Interviewer: A tyrosine sits at the end of a strand, just ahead of a pair of aspartates, in our target, a DUF1488 domain-containing protein from Paraburkholderia sp. PGU19. The binder is a nanobody.

The target sequence is: MAASNELRIMRRGGDLFFNHVYDDTILMIQVTHECLADVFGSEGAPDQDVKTLQANLSAIVKVATEKALRGEASPIRVTVADF

The starting nanobody is: QVKLEESGGGLVQAGGSLRLSCAASGRTEDPYLIGWFRQTPGKERELVAAIFENGGHRHYADSVKGRFTISRDNAKSTVYLQMNSLKPEDTAVYYCAAHTRNDSSGYWGPGTQVTVSS

Modelled complex:
């Protein structure tokens, strides 16, 4: 399985996992399938979920950053409830 | 463990400026993610600003963009929040928070009061 996008995104159980990396800082983030569909409008196909995540990355990372600072363990789970 | 301590809070008139400091100490000298939250009575703490290791990526709440700047001094293990153009609605207890490379760790300081009078 080859990923050729700008993020290293792994799909597990319908959810998308990626590491937010900046200047060697790593924050591992899980975005639920339901979140991509219900919050961001993904049509549900794997390629559409990836495109939807990439298009909304700033909002997803902001939520994950806040949850990490509040003490949530990695991976930081981003769900419908966070919006 | 990481120990966080805020300083720089106080009373200031609207339109004024304050700089908050968050000093991190303990065996985890440089937590990779540090941020500021604020809380008014009866409300949840809200994220104000966050900065990743090495001062790279930064996040701000919409309500403070353009007025507040987060920065870090790598040599002092200290993160700063420069607060300009302060408004009465910025009145709150400001808490420093940190997330370390150990996945189960989140740390808070005891908080510092900022009061902006009209």
């Amino acid at each position: 399985m080859a990923a050729s996008n700008e993020l290293r995104i792994m799909r597990r159980g319908g959810d998308l996992f990626f590491n937010h990396v900046y200047d060697d800082t790593i924050l591992m983030i899980q975005v639920t399938h339901e979140c991509l569909a219900d919050v961001f409008g993904s049509e549900g196909a794997p390629d559409q979920d990836v495109k939807t995540l990439q298009a909304n990355l700033s909002a997803i990372v902001k939520v994950a950053t806040e949850k990490a600072l509040r003490g949530e363990a990695s991976p930081i789970r981003v769900t419908v409830a966070d919006f | 463990q990481v120990k966080l301590e805020e300083s720089g809070g106080g009373l200031v008139q609207a339109g004024g400026s304050l700089r908050l400091s968050c000093a991190a100490s303990g065996r985890t000298e440089d937590p990779y993610l540090i941020g500021w939250f604020r809380q008014t009575p009866g409300k949840e703490r809200e994220l104000v600003a966050a900065i990743f290791e090495n001062g790279g990526h930064r996040h701000y709440a919409d309500s403070v963009k353009g007025r507040f700047t987060i920065s870090r001094d790598n040599a002092k293990s200290t993160v700063y929040l420069q607060m300009n153009s302060l408004k009465p609605e910025d009145t709150a207890v400001y808490y420093c928070a940190a997330h370390t490379r150990n996945d189960s760790s989140g740390y808070w300081g005891p908080g510092t009061q900022v009061t902006v009078s009209s």

How are mutations assessed?

Designer: Structures and outcomes alike come from predicted complexes and the scoring of their interfaces, with nothing measured. Each step mutates the parent, meaning the best design so far, and is compared with it. Numbering runs sequentially along each chain rather than by an antibody scheme. The starting nanobody has no reliable placement on the target.

Interviewer: What comes of E53Q and N54T in CDR2, with A97L in CDR3?

Designer: The variant ranks lower. It loses a negative charge, trades an amide for a hydroxyl and gains bulk at the base of CDR3. Neither it nor the parent docks convincingly, so contacts cannot explain the drop.

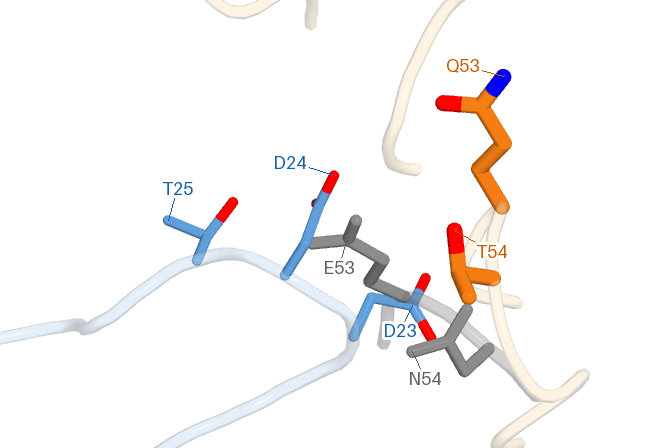
Binder mutations N54T and E53Q, with old side chains in gray, new ones in orange, and target D23, D24 and T25 in blue. The close-ups each come from a single predicted structure, whose polar contacts are dashed; the text goes by what most predictions agree on, which may be fewer bonds.

Interviewer: And S104I, in CDR3?

Designer: That is computed to be unfavorable. A small polar side chain becomes a branched hydrophobic one, and the binding mode stays unresolved.

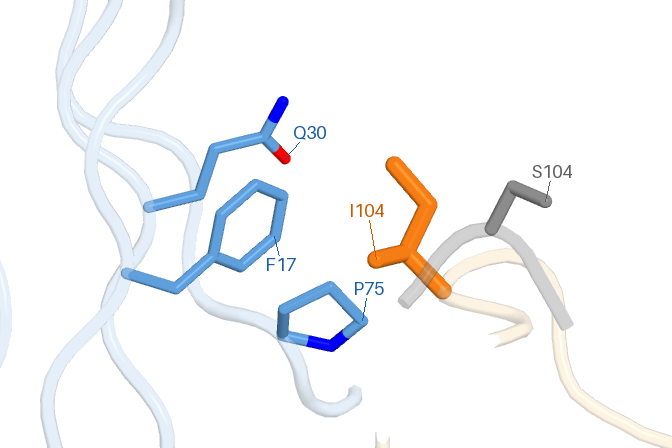
S104I, with the old binder overlaid on the new pose, and target F17, Q30 and P75.

Interviewer: What about a mutation in each loop, Y32F, E53N and G106E?

Designer: Predicted affinity is lower. CDR1 loses a hydroxyl, CDR2 loses a charge and CDR3 gains one in place of a flexible glycine. There is no trustworthy complex to show which matters.

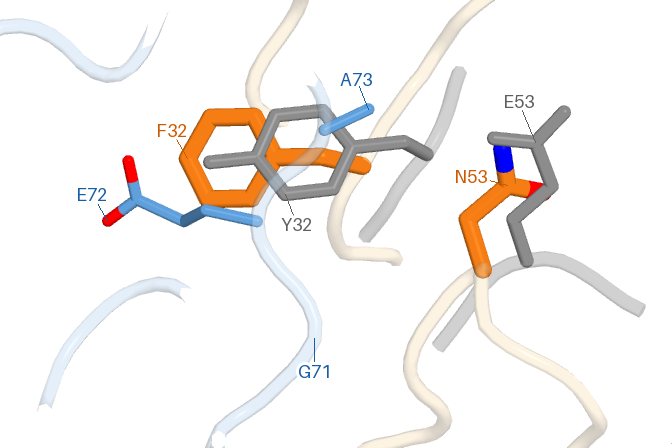
Y32F and E53N, with the old binder overlaid on the new pose, and target G71, E72 and A73.

Interviewer: How do L33Y, A50K and H99S fare?

Designer: They are inferior by the score. The step puts an aromatic ring in CDR1, a long positive side chain in CDR2 and a smaller residue in CDR3, and placement remains uncertain.

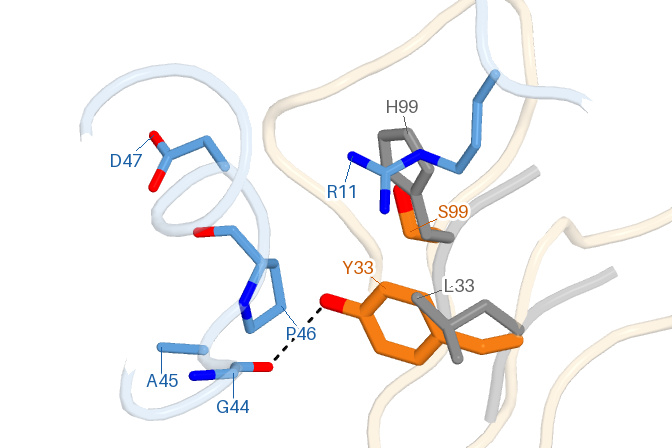
L33Y and H99S, with the old binder overlaid on the new pose, and target R11, G44, A45, P46 and D47.

Interviewer: Suppose CDR1 takes Y32E and I34N, and CDR3 takes A97T?

Designer: That design is expected to be a weaker binder. All three positions become more polar. Position 34 usually faces a nanobody's core, so asparagine might unsettle the loop, but that is a guess without a dependable pose.

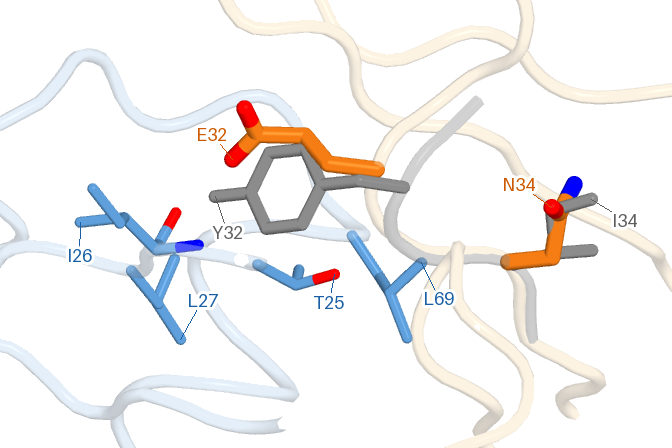
Y32E and I34N, with target T25, I26, L27 and L69.

Interviewer: What does F52L do on its own?

Designer: It ranks lower. This CDR2 position stays hydrophobic but loses its ring, and the nanobody still finds no definite site.

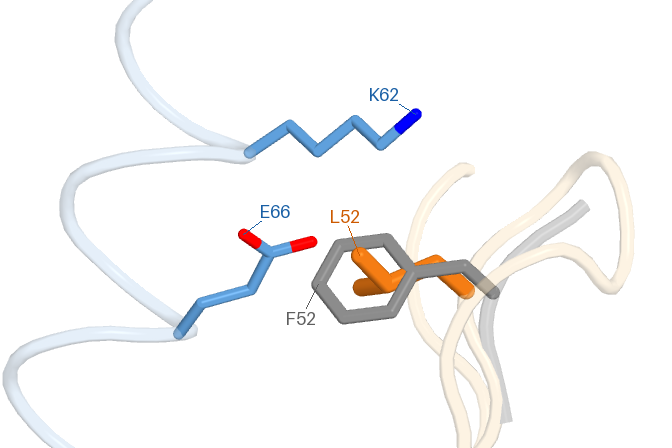
F52L, with the old binder overlaid on the new pose, and target K62 and E66.

Interviewer: And a charge at that position, F52E?

Designer: It too is computed to be unfavorable, with no credible contacts to interpret. Taken with leucine, it suggests that simply removing the phenyl ring is not enough.

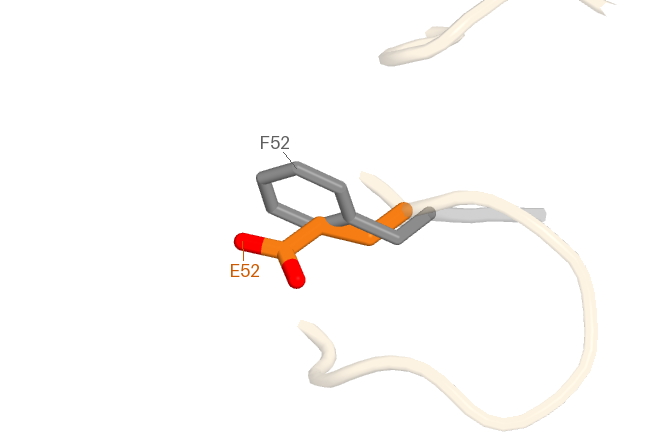
F52E, with the old binder overlaid on the new pose and no target residue near enough to draw.

Interviewer: What about A98V, at the base of CDR3?

Designer: Predicted affinity falls. Valine adds branched bulk, but the docking is too uncertain to supply a reason.

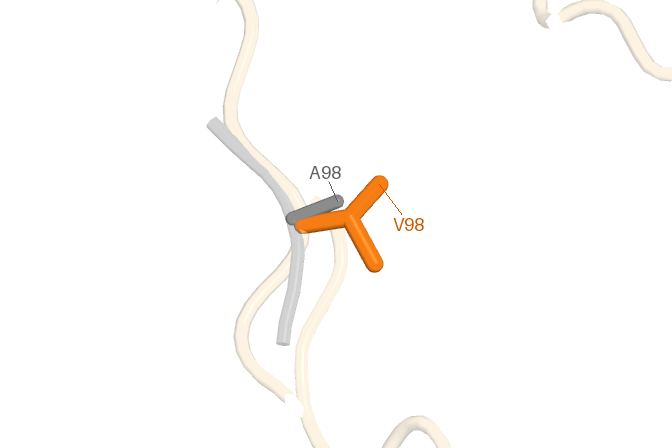
A98V, with the old binder overlaid on the new pose and no target residue within drawing range.

Interviewer: How does the set Y32W, N54Q and H99L compare?

Designer: It ranks below the parent, which is still the starting sequence. A larger ring in CDR1, a longer amide in CDR2 and an aliphatic residue in CDR3 leave the complex undefined.

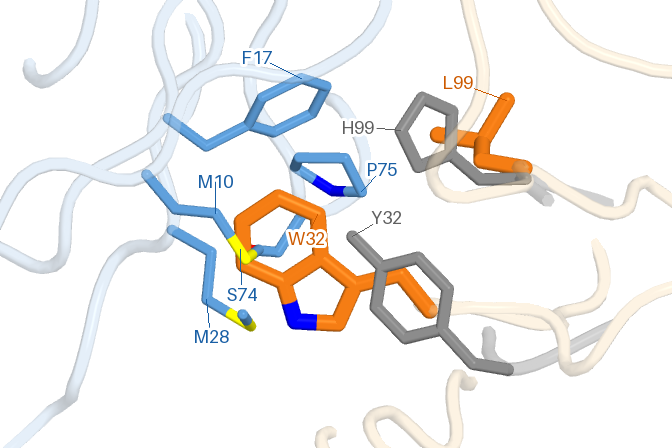
Y32W and H99L, with the old binder overlaid on the new pose, and target M10, F17, M28, S74 and P75.

Interviewer: What happens with F52N and G56S in CDR2, plus G106S in CDR3?

Designer: The design ranks far higher and becomes the parent. It now has a well-defined pose. Binder N52 lies against target Y22, the tyrosine you mention, while binder S106 hydrogen bonds to the backbone of target L69, on a helix. Binder S56 makes no consistent contact.

A compact, neutral amide may fit beside that tyrosine and its acidic neighbors better than phenylalanine, leucine or negatively charged glutamate. Replacing the glycines could also stiffen the loops. The mutations arrive together, though, so none can take the credit alone.

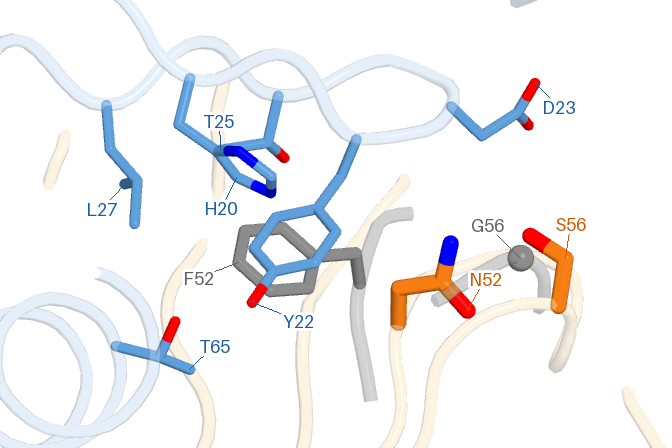
F52N and G56S, with target H20, Y22, D23, T25, L27 and T65.

Interviewer: On that parent, what does H99V do in CDR3?

Designer: Predicted affinity is higher, and the mutation is kept. The histidine rests against target A68 and L69 and hydrogen bonds to the A68 backbone. Valine retains only the L69 contact, but the surrounding interface shifts. Binder Y32 comes to rest on target Y22 and T25, and binder L33 moves from target T25 to T65. Meanwhile, binder P31 leaves target D24, and binder E53 loses a hydrogen bond to the backbone of target D23.

My inference is that a small hydrophobic side chain suits the leucine and lets CDR1 settle, which outweighs the lost bonds. The earlier serine and leucine at position 99 come with other mutations and no settled pose, so they don't test that idea.

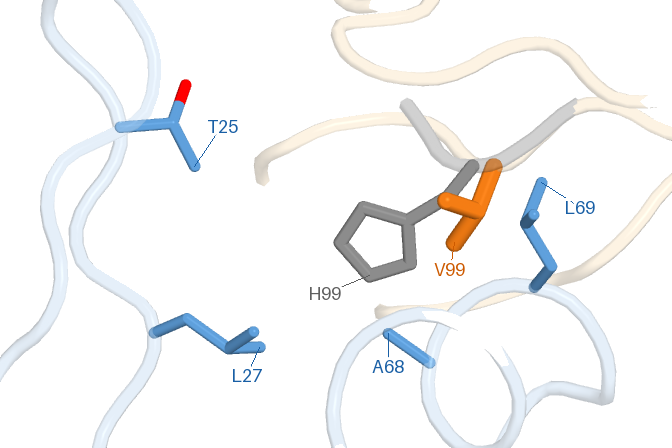
H99V, with target T25, L27, A68 and L69.

Interviewer: What about D30S, N54S and R101K?

Designer: This variant is expected to be a stronger binder, and all three carry forward. In CDR3, R101 only grazes target D24 and T25, whereas K101 forms a salt bridge with D24. In CDR2, N54 touches and hydrogen bonds to target D23, while S54 bonds to it through both side chain and backbone.

Position 30, in CDR1, has no lasting contact before or after, although removing an acid could ease repulsion from the target's aspartates. The set appears to complement that acidic loop better, but the individual shares are unknown.

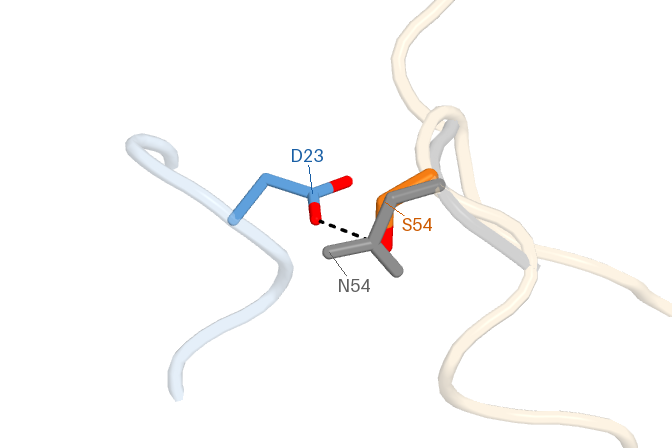
N54S, with target D23.

Interviewer: And H57S in CDR2, with T100D and S104G in CDR3?

Designer: That is far inferior by the score, so the parent stays. The variant no longer has a reliable pose. In the parent, binder H57 leans on target Y22, binder T100 has no regular partner, and binder S104 just brushes target G71. Losing the ring against the tyrosine, adding an acid near an acidic site and loosening CDR3 are all plausible causes, which this step cannot separate.

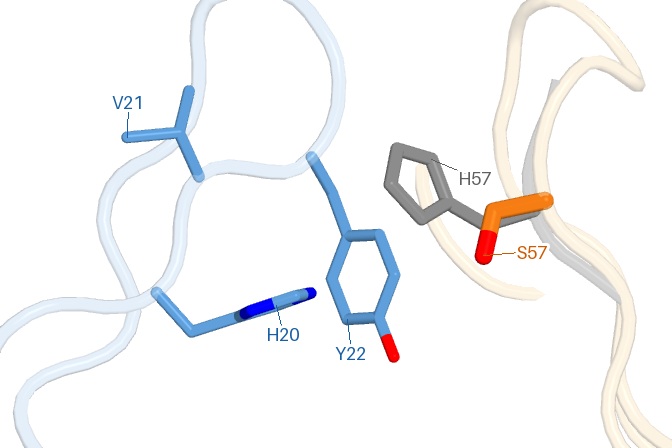
H57S, with the variant overlaid on the parent's pose, and target H20, V21 and Y22.

Interviewer: What does exchanging one ring for another do, with H59Y in CDR2?

Designer: It ranks lower and is dropped. Binder H59 hydrogen bonds to target Y22 and sits against K62 and T65 on the target helix. The new tyrosine touches Y22 and T65 but lacks the hydrogen bond and the K62 contact. Binder N52 and H57 also come away from target Y22, although binder Y32 gains target L27. The larger ring probably disturbs an arrangement that histidine fits.

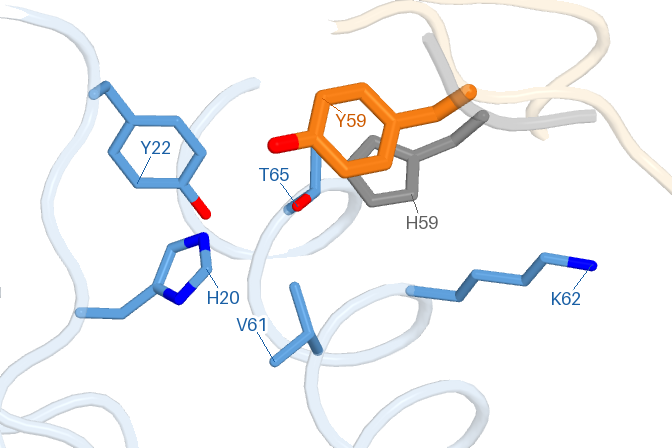
H59Y, with target H20, Y22, V61, K62 and T65.

Interviewer: How about I34T in CDR1, with S104G and S105Y in CDR3?

Designer: The ranking is essentially unchanged, and the parent is retained. Before and after, binder position 34 only skims target L69, position 104 skims target G71, and position 105 has no stable contact. These positions seem peripheral to the interface. Since S104G is tolerated here, it is less likely to be the sole cause of the large drop when combined with H57S and T100D.

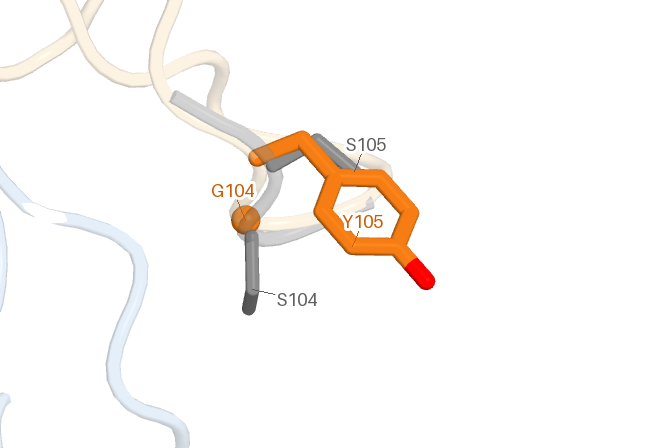
S104G and S105Y, with no target residue close enough to show.

Interviewer: And Y32P, in CDR1?

Designer: It is computed to be unfavorable and is not kept. The tyrosine lies across target Y22 and T25, while proline holds no steady contact. Other interactions go too: binder L33 with target T65, binder S106's packing against target R70, and the salt bridge from binder K101 to target D24.

Binder S30 gains a hydrogen bond to target D24, and binder E53 touches target D23 and bonds to its backbone, but these apparently don't compensate. Both the missing ring and proline's constrained backbone could contribute.

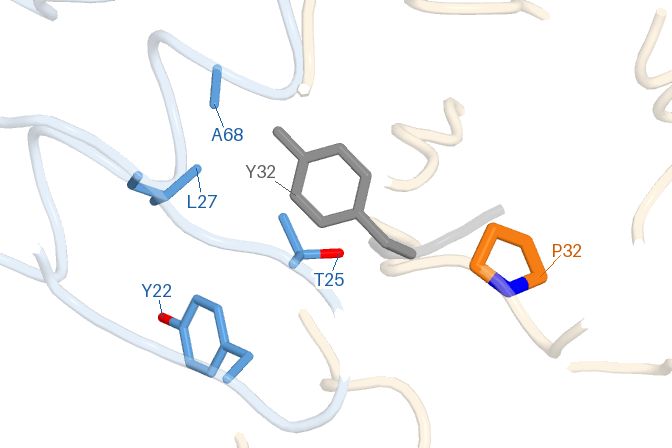
Y32P, with target Y22, T25, L27 and A68.

Interviewer: Which design is best overall?

Designer: The one carrying D30S, F52N, N54S, G56S, H99V, R101K and G106S. It ranks far higher than the start and has a confidently predicted interface, though whether it really binds is unknown.

Its sequence is: QVKLEESGGGLVQAGGSLRLSCAASGRTESPYLIGWFRQTPGKERELVAAINESGSHRHYADSVKGRFTISRDNAKSTVYLQMNSLKPEDTAVYYCAAVTKNDSSSYWGPGTQVTVSS

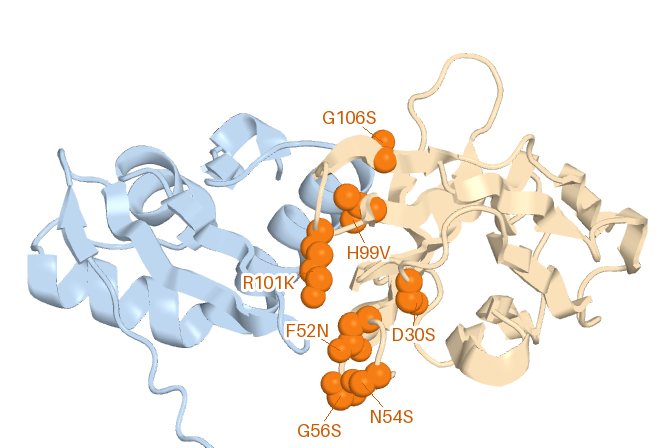
The whole final complex, with the target in pale blue, the binder in pale orange and side chains that differ from the start as orange spheres.

Interviewer: So what does this target want from a binder?

Designer: The predictions favor surrounding target Y22. The binder does that with an aromatic ring at 32, leucine at 33, a compact amide at 52 and histidines at 57 and 59, with H59 supplying a hydrogen bond.

At the acidic loop, they favor small hydrogen-bond donors and a positive charge: binder N52 and S54 for target D23, and binder K101 for target D24. Binder E53 bonds to D23 through its backbone, but its negative charge lies close to both aspartates, and no step tests its removal in this pose.

Along the helix, they favor hydrophobic cover for target L69 from binder L33, F37 and a compact V99, with a small hydroxyl at binder 106, which in the final model bonds to the backbone of target R70. The framework takes part as well, although no mutation probes it. Its F37 and L47 rest on target E66, its R45 backbone bonds to target R70, and its Y60 backbone and D62 side chain hold target K62.

The predictions argue against proline at binder 32, tyrosine at 59 and, on the starting sequence, leucine or glutamate at 52. They also caution against shrinking H57 while adding an acid and a glycine to CDR3. Overall, they favor side chains that keep the packing around the target's tyrosine intact while matching the aspartates and the helix on either side.